# Side-chain swaps in a nanobody against CsoR

One leucine on a helix of CsoR, the copper-sensing transcriptional repressor from Cyanophyceae, is the meeting point for the first two binding loops of the nanobody studied here. All structures and binding outcomes that follow come from computation, not experiment.

Target sequence: MNGTSKQNEPILSDSNDTKISEPNHNHTHSTHDHVHSEESLRKIVNRLSRIEGHIRGIKSMVQQNTPCPDVLLQIAAVRGAIDKVARIVLDEHLTECVARAAKDGNIDAEMEELKAALDRFLP

Starting nanobody: EVQLVESGGGLVQAGGSLRLSCAASGSISDILLVGWYRQAPGKQRVVVASILYNGNTIYSNSVKGRFTISRDNAKNTVYLQMNSLKPEDTAVYYCWLLTFSKNSYWGQGTQVTVSS

Here is the predicted structure of the unmutated complex.
């Protein structure tokens, strides 16, 4: 037995070829959403990537029997980070809707679209 | 439950200034956005300016650089400072508000008349 009993478990998450690409949330296709800059989308994706890494860290803590209070603290932090991303996405949609209303004057239609977005993002 | 009351309209000469106020009565802690639109006789409604809950402001192209929207949270009041007024700005100006709870509120309007 060659003492190679330690094993490396570095699990790289399987990052297969389908990295994130696209579909913005909701029905952004109806209004040419790439008017928002790619920089803005990159910021959202970067935040989601940090959340993904944070969740992997929580998984390791659980596997190592980290005390429950410490695990719960990290879970609460992830929930806060997800809420922040949802607010950023909503802020961008809200800006688009108001900008369209300011350009074409159709406030009632844009308010209905905003209410529909609130139903999907903020239960 | 919530009522919006506009004030500050009136008659002013071209080039002059007015400040509109929109005061909200009642408890509003979940405002998503608040803004102003206007309607001239025989014309469609036009959104003039809005301020979002995160503080961002949006203006129609016809008023950019001349109008400024601001909010005083302590007084539950939104202002529209209108400078360099033109006869084309003559309209009834309405305050409007949407909450995260999907309630929408509209004021009764205040007349702005800009004489040439």
């Amino acid at each position: 037995m060659n003492g190679t009993s330690k094993q490396n478990e570095p699990i790289l998450s399987d990052s297969n070829d389908t990295k994130i690409s696209e579909p913005n949330h909701n029905h952004t296709h109806s209004t040419h959403d790439h008017v928002h800059s790619e920089e803005s989308l990159r910021k959202i994706v970067n935040r989601l990537s940090r959340i993904e890494g944070h969740i992997r860290g929580i998984k390791s803590m659980v596997q190592q029997n980290t005390p429950c209070p410490d695990v719960l603290l990290q879970i609460a932090a992830v929930r806060g980070a997800i809420d922040k991303v949802a607010r950023i996405v909503l802020d961008e949609h809200l800006t688009e809707c108001v900008a369209r209303a300011a350009k074409d004057g159709n406030i009632d239609a844009e308010m209905e679209e905003l209410k529909a977005a609130l139903d999907r993002f903020l239960p | 439950e919530v009522q919006l009351v506009e004030s500050g309209g009136g008659l002013v000469q071209a080039g002059g200034s007015l400040r509109l106020s929109c005061a909200a009565s009642g408890s509003i802690s979940d405002i998503l956005l608040v803004g102003w639109y206007r309607q001239a006789p025989g014309k469609q409604r036009v959104v003039v300016a809005s301020i979002l809950y995160n503080g961002n402001t949006i203006y129609s192209n016809s008023v950019k650089g001349r109008f400024t929207i601001s909010r005083d949270n302590a007084k539950n009041t939104v202002y529209l400072q209108m400078n360099s007024l033109k006869p084309e700005d003559t309209a009834v100006y309405y305050c409007w508000l949407l909450t995260f709870s999907k309630n929408s509120y509209w004021g009764q309007g205040t007349q702005v008349t800009v004489s040439s």

Residues are numbered sequentially along each chain, without an antibody numbering scheme. The leucine is target L94, part of a largely helical, hydrophobic face bordered by charged residues. CDR1 and CDR2 gather around it, CDR3 covers target M111 to L122, and the framework rests on target A101, A102 and I107. Each step applies swaps to the best design so far, called the parent.

## 1. Positions 52 and 104

Adding L52→Q and S104→E to the binder should make binding tighter. In CDR2, Q52 keeps the leucine's contact with target L94 and adds a hydrogen bond to T95. In CDR3, serine only grazes the target, whereas glutamate lies against M111 and forms a salt bridge with K115, despite the like charge of nearby E112. Either swap could supply the gain, and both pass into the new parent.

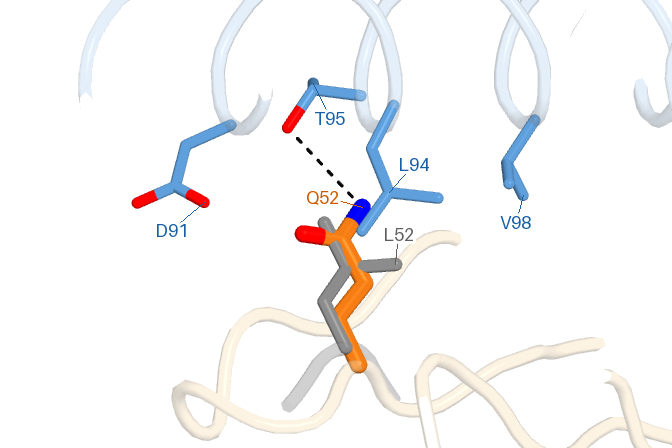
L52→Q beside target D91, L94, T95 and V98, with the old side chain gray, the new one orange and target residues blue. These views use one predicted model apiece and draw its polar contacts as dashes; the discussion ignores those that don't recur across predictions.

## 2. Positions 32, 52, 53 and 96

Following L32→I, Q52→Y, Y53→S and W96→V, the modelled complex is much less stable, and no reliable pose emerges. In the parent, Y53 lies across target R87, D91 and L94 and hydrogen-bonds to D91, while W96 covers target I107. Serine and valine are probably too short to replace these rings, although the simultaneous changes around target L94 could also be responsible.

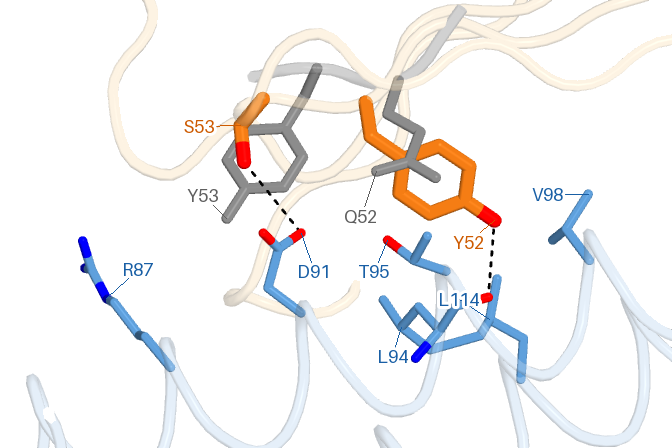
Q52→Y and Y53→S near target R87, D91, L94 and T95.

## 3. Positions 100 and 104

Predicted affinity following F100→L and E104→K turns out far lower, with no dependable placement of the binder. Lysine puts a positive charge where glutamate pairs with target K115, so repulsion is plausible. The CDR3 ring that touches target R87 in the parent disappears at the same time.

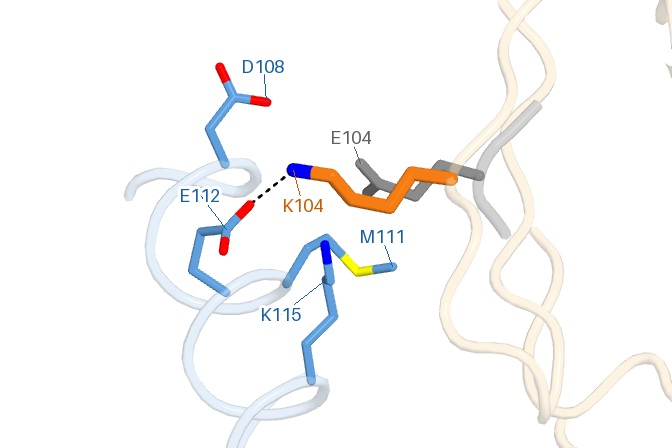
E104→K among target D108, M111, E112 and K115.

## 4. Positions 52 and 98

Relative to the parent, Q52→F and L98→Q make the computed interaction much weaker, leaving the pose unresolved. L98 in CDR3 nestles against target M111, L114 and K115, a mostly nonpolar setting that would poorly satisfy an amide. Phenylalanine, meanwhile, adds bulk beside target L94 and cannot hydrogen-bond to T95.

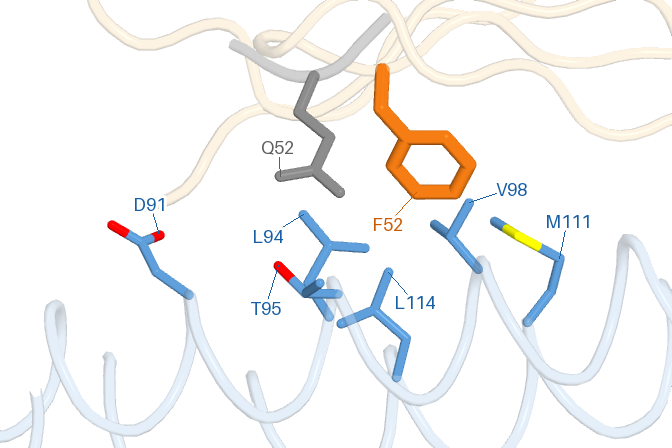
Q52→F near target L94, T95, V98 and M111.

## 5. Positions 32, 33, 100 and 102

Checked in silico, the combination of L32→F, L33→V, F100→W and K102→R looks like an upgrade. In CDR1, F32 adds target L90 to the leucine's contacts with L94 and L118, and V33 still touches L94. W100 leaves target R87 for a hydrophobic cluster of L90, L118, F121 and L122. R102 preserves the salt bridge with target D119, and framework V47 gains a backbone hydrogen bond to target A101.

Fuller coverage of nonpolar surface by the larger rings is a likely explanation, though no swap is isolated. All four are carried forward.

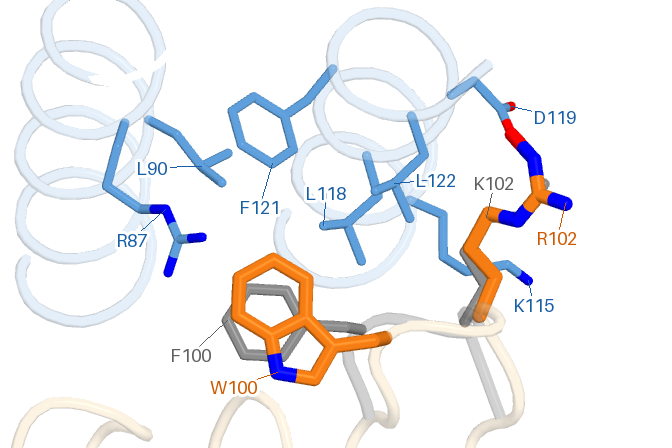
K102→R and F100→W with target L90, L118, D119, F121 and L122.

## 6. Positions 52, 53, 102 and 104

The Q52→R, Y53→W, R102→N and E104→H variant has a far looser predicted grip on the target, and its position is uncertain. Asparagine and mostly neutral histidine cannot reproduce the salt bridges to target D119 and K115. Tryptophan also lacks the hydroxyl of Y53, a residue that hydrogen-bonds to target R87 and D91. Several polar anchors are thus disturbed together.

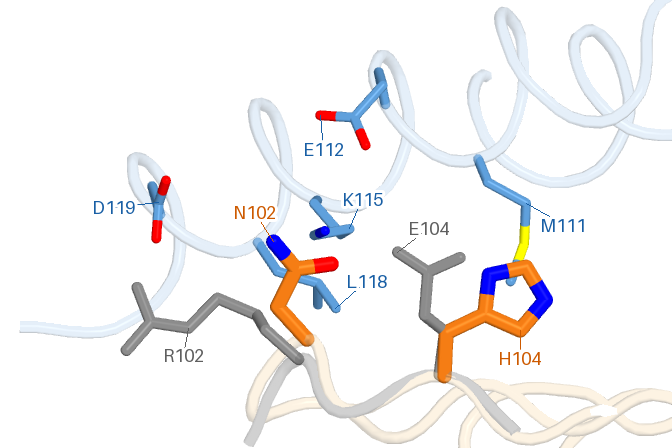
R102→N and E104→H, laid onto the parent's pose, near target E112, K115 and D119.

## 7. Positions 50 and 104

Introducing S50→V and E104→M should weaken binding. In CDR2, valine makes fuller contact with target V98 than serine does. Methionine stays on target M111 but gives up the salt bridge to K115. Elsewhere, binder V47 loses its backbone bond to target A101, and binder L98 leaves target M111. The branched valine may disturb how the binder sits, but these contacts do not single out a cause.

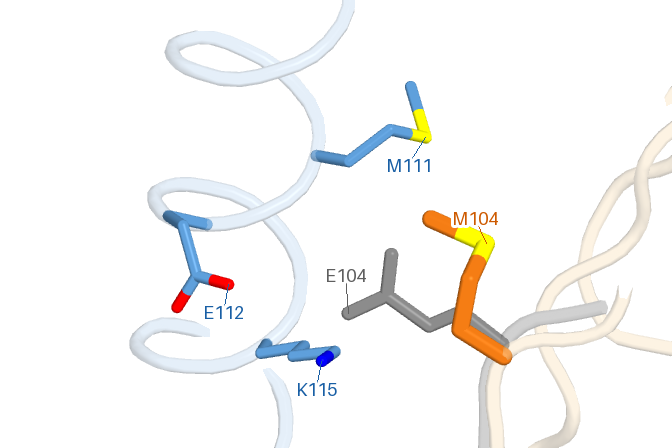
E104→M beside target M111, E112 and K115.

## 8. Positions 32 and 50

After F32→N and S50→G, the complex is predicted to be much less stable and has no well-defined arrangement. Asparagine places a small polar group where the ring contacts target L90, L94 and L118, probably leaving those leucines poorly covered. Glycine removes only a marginal contact with target V98, although it may also loosen the binder's backbone.

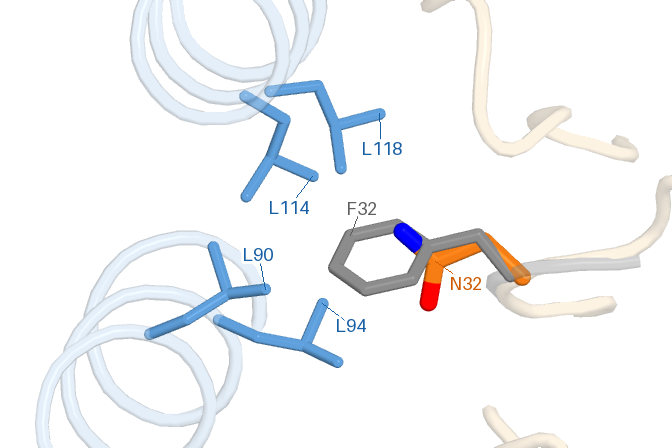
F32→N, laid onto the parent's pose, among target L90, L94, L114 and L118.

## 9. Positions 100 and 104

With W100→M and E104→P, computed affinity comes out lower. Methionine merely brushes target L118 and L122, where tryptophan also engages L90 and F121, suggesting that a slender chain cannot cover this patch. Proline retains target M111, but it drops the salt bridge and constrains the CDR3 backbone.

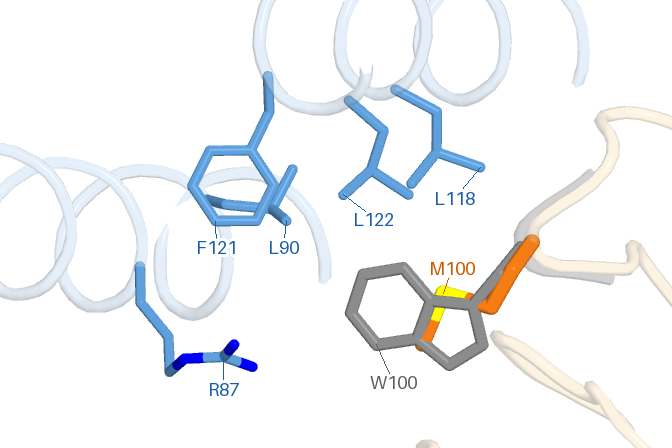
W100→M against target L90, L118, F121 and L122.

## 10. Positions 32 and 52

Compared with the parent, F32→L and Q52→F make the modelled interaction far weaker. The pose shifts: L32 touches target L114 and L118 but neither L90 nor L94, while F52 reaches target V98 and M111 and loses the bond to T95. Framework R45 gives up its salt bridge with target D108, and V47 trades its hydrogen bond with A101 for one with D108. A smaller residue on one side of target L94 and a bulkier one on the other may together displace the binder.

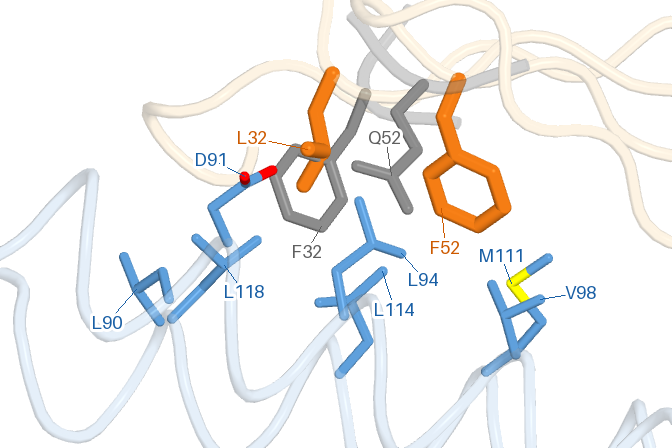
F32→L and Q52→F around target L90, L94, V98, M111 and L118.

## 11. Positions 32 and 102

In silico, F32→L with R102→M looks like a major downgrade, yielding no credible pose. Methionine can mimic arginine's nonpolar stem against target L118, but it cannot pair with D119. Since the starting design adopts a pose with L32, the lost charge is a reasonable suspect, perhaps compounded by the smaller CDR1 side chain.

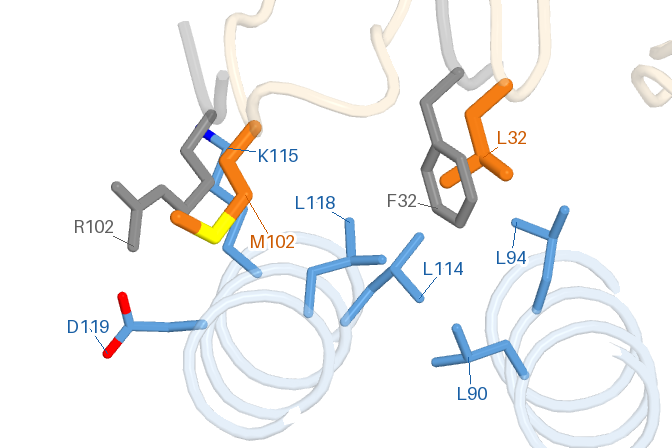
R102→M and F32→L near target L90, L94, L118 and D119.

## 12. Positions 32, 33, 102 and 104

The variant carrying F32→L, V33→F, R102→M and E104→S is expected to hold the target far more loosely, and again cannot be placed reliably. Moving the CDR1 ring one position along, where valine touches target L94, does not rescue the preceding pair of swaps. Serine also removes the charge facing target K115.

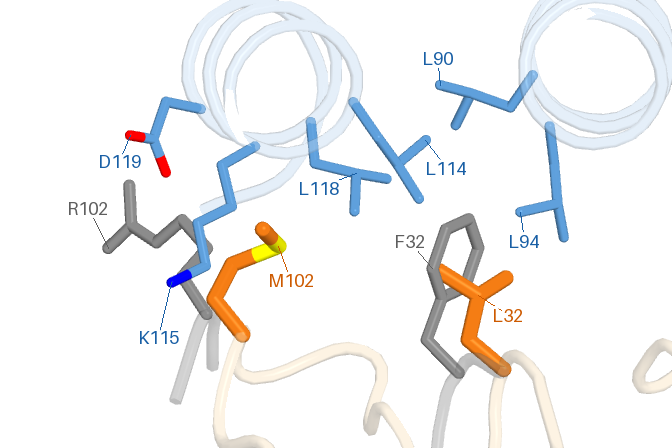
R102→M and F32→L, in the four-swap variant, near target L94, K115, L118 and D119.

## 13. Positions 53 and 58

Adding Y53→L and I58→R should make binding much weaker, and the model settles on no clear complex. Leucine cannot make the tyrosine's hydrogen bonds to target R87 and D91. Arginine brings a long, charged chain to the CDR2 position that rests on nonpolar target V98. Either mismatch might suffice.

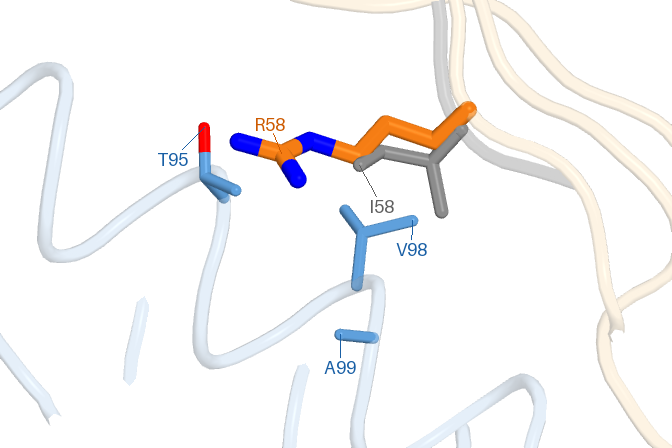
I58→R, laid onto the parent's pose, beside target T95, V98 and A99.

## 14. Positions 52 and 104

Following Q52→L and E104→L, the predicted complex is more stable. The restored L52 gives up the hydrogen bond to target T95 but now lies against L94, T95 and V98. L104 keeps target M111, shedding both the salt bridge with K115 and the like-charge encounter with E112. Binder F32 also gains target L114.

Close nonpolar packing apparently compensates for the polar bonds, so the missing salt bridge alone is unlikely to explain steps 7 and 9. Both leucines enter the new parent.

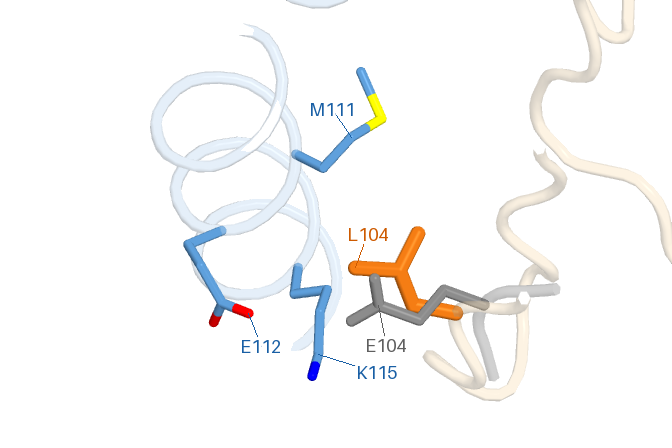
E104→L beside target M111, E112 and K115.

## 15. Positions 32, 52, 102 and 104

Modelled affinity following F32→L, L52→F, R102→M and L104→S turns out far lower, without a trustworthy pose. In this parent, R102 runs along target K115, L118 and L122, hydrogen-bonds to the L118 backbone and pairs with D119. Methionine can make neither polar bond. The variant also repeats the unfavorable pairing of step 10 and shortens the side chain facing target M111.

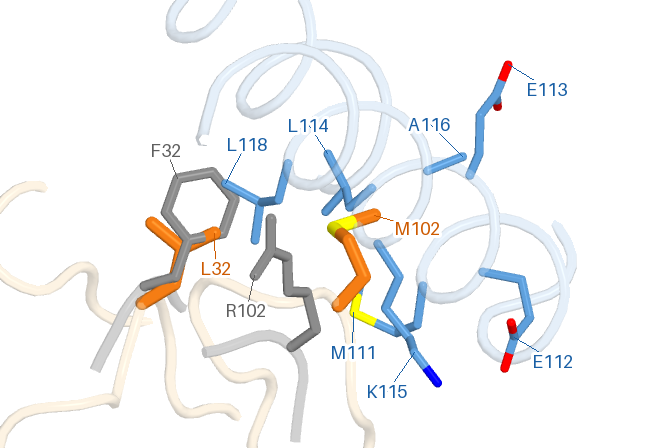
R102→M and F32→L, laid onto the parent's pose, with target M111, L114, K115 and L118.

## 16. Positions 50 and 52

Relative to the parent, S50→T and L52→R make the predicted interaction much weaker. Threonine settles against target V98, while arginine leaves V98, forms a salt bridge with D91 and hydrogen-bonds to T95. However, binder Y53 loses its bond to target D91 and its contact with L94, so arginine may simply compete with it. Binder V47 also loses its bond to target A101, as it does with the other branched residue at position 50.

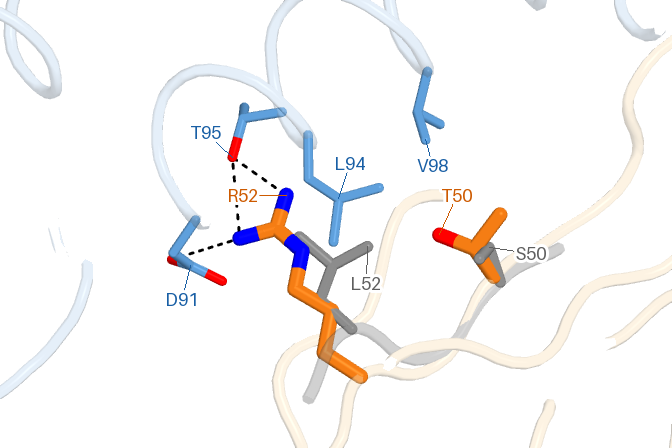
L52→R and S50→T near target D91, L94, T95 and V98, with the parent laid onto the new pose.

## 17. Positions 33 and 54

Tested computationally, V33→I with N54→E looks like a severe downgrade, and the binder finds no convincing position. N54 in CDR2 just touches target D91, so glutamate there could be repelled. Isoleucine adds only one carbon beside target L94 and seems the milder change, though this remains an inference.

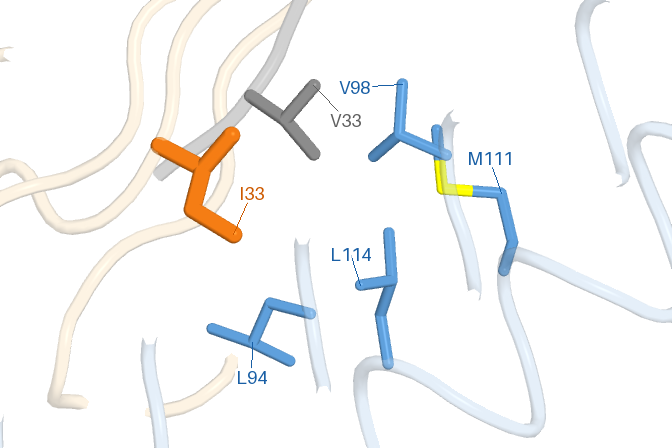
V33→I near target L94, V98, M111 and L114.

## 18. Positions 98 and 100

The L98→E and W100→D variant's computed grip is far looser than before, with no reliable pose. Leucine covers target M111, L114 and K115, and tryptophan covers L90, L118 and F121. Burying carboxylates against these mainly hydrophobic surfaces would be costly, and nearby positive charges apparently do not compensate.

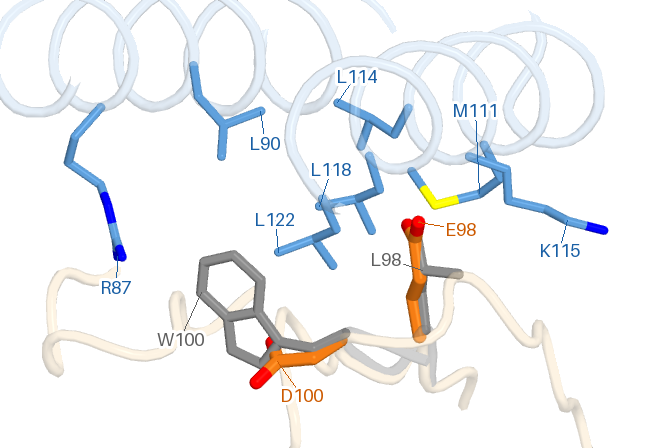
L98→E and W100→D, laid onto the parent's pose, near target L90, M111, L114, K115 and L118.

## 19. Positions 28, 31, 32 and 104

Introducing I28→T, I31→V, F32→L and L104→S should make binding weaker. Positions 28 and 31 in CDR1 have no consistent target contact before or after. L32 retains only target L94, abandoning L90, L114 and L118, while S104 exchanges packing on target M111 for a hydrogen bond to K115. Framework contacts with target A101 and I107 also thin out. Reduced hydrophobic coverage is the likeliest cause.

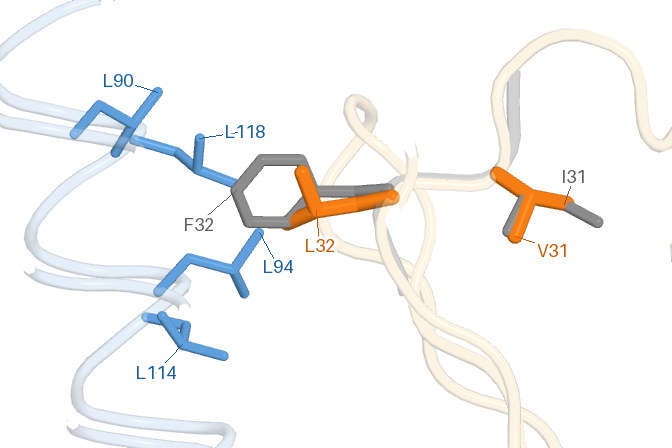
F32→L and I31→V, shown with target L90, L94, L114 and L118.

## What the target wants from a binder

The best design comes from step 14 and differs from the start by L32→F, L33→V, F100→W, K102→R and S104→L. Its interface is modelled with confidence, and its predicted binding is far stronger than that of the starting nanobody.

Final sequence: EVQLVESGGGLVQAGGSLRLSCAASGSISDIFVVGWYRQAPGKQRVVVASILYNGNTIYSNSVKGRFTISRDNAKNTVYLQMNSLKPEDTAVYYCWLLTWSRNLYWGQGTQVTVSS

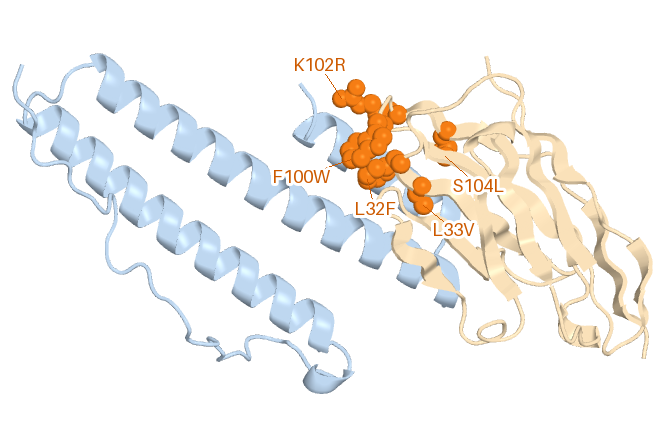
The final complex, with the target pale blue, the binder pale orange and side chains that differ from the start as orange spheres.

The predictions favor broad hydrophobic coverage, with the caveat that every step combines swaps. Large rings suit binder positions 32 and 100, where they cover target L90, L94, L114, L118 and F121 between them. Aliphatic residues suit positions 33, 52 and 58 over target L94 to V98, and positions 98 and 104 over M111. Glutamine at 52 with glutamate at 104 is a workable but less favored alternative.

Polar anchors belong at the margins: binder Y53 against target R87 and D91, a positive residue at 102 against D119, and framework R45 against D108. The favored pose also keeps binder W96 and W106 on target I107, and the backbone bond between binder V47 and target A101.

The modelled outcomes argue against shrinking the rings at 32 and 100, placing polar or charged groups at 98, removing the charge at 102, and putting an acid at 54. They likewise disfavor aromatic residues or arginine at 52 and branched residues at 50. A new salt bridge appears to be a poor trade when it comes at the expense of neighboring contacts.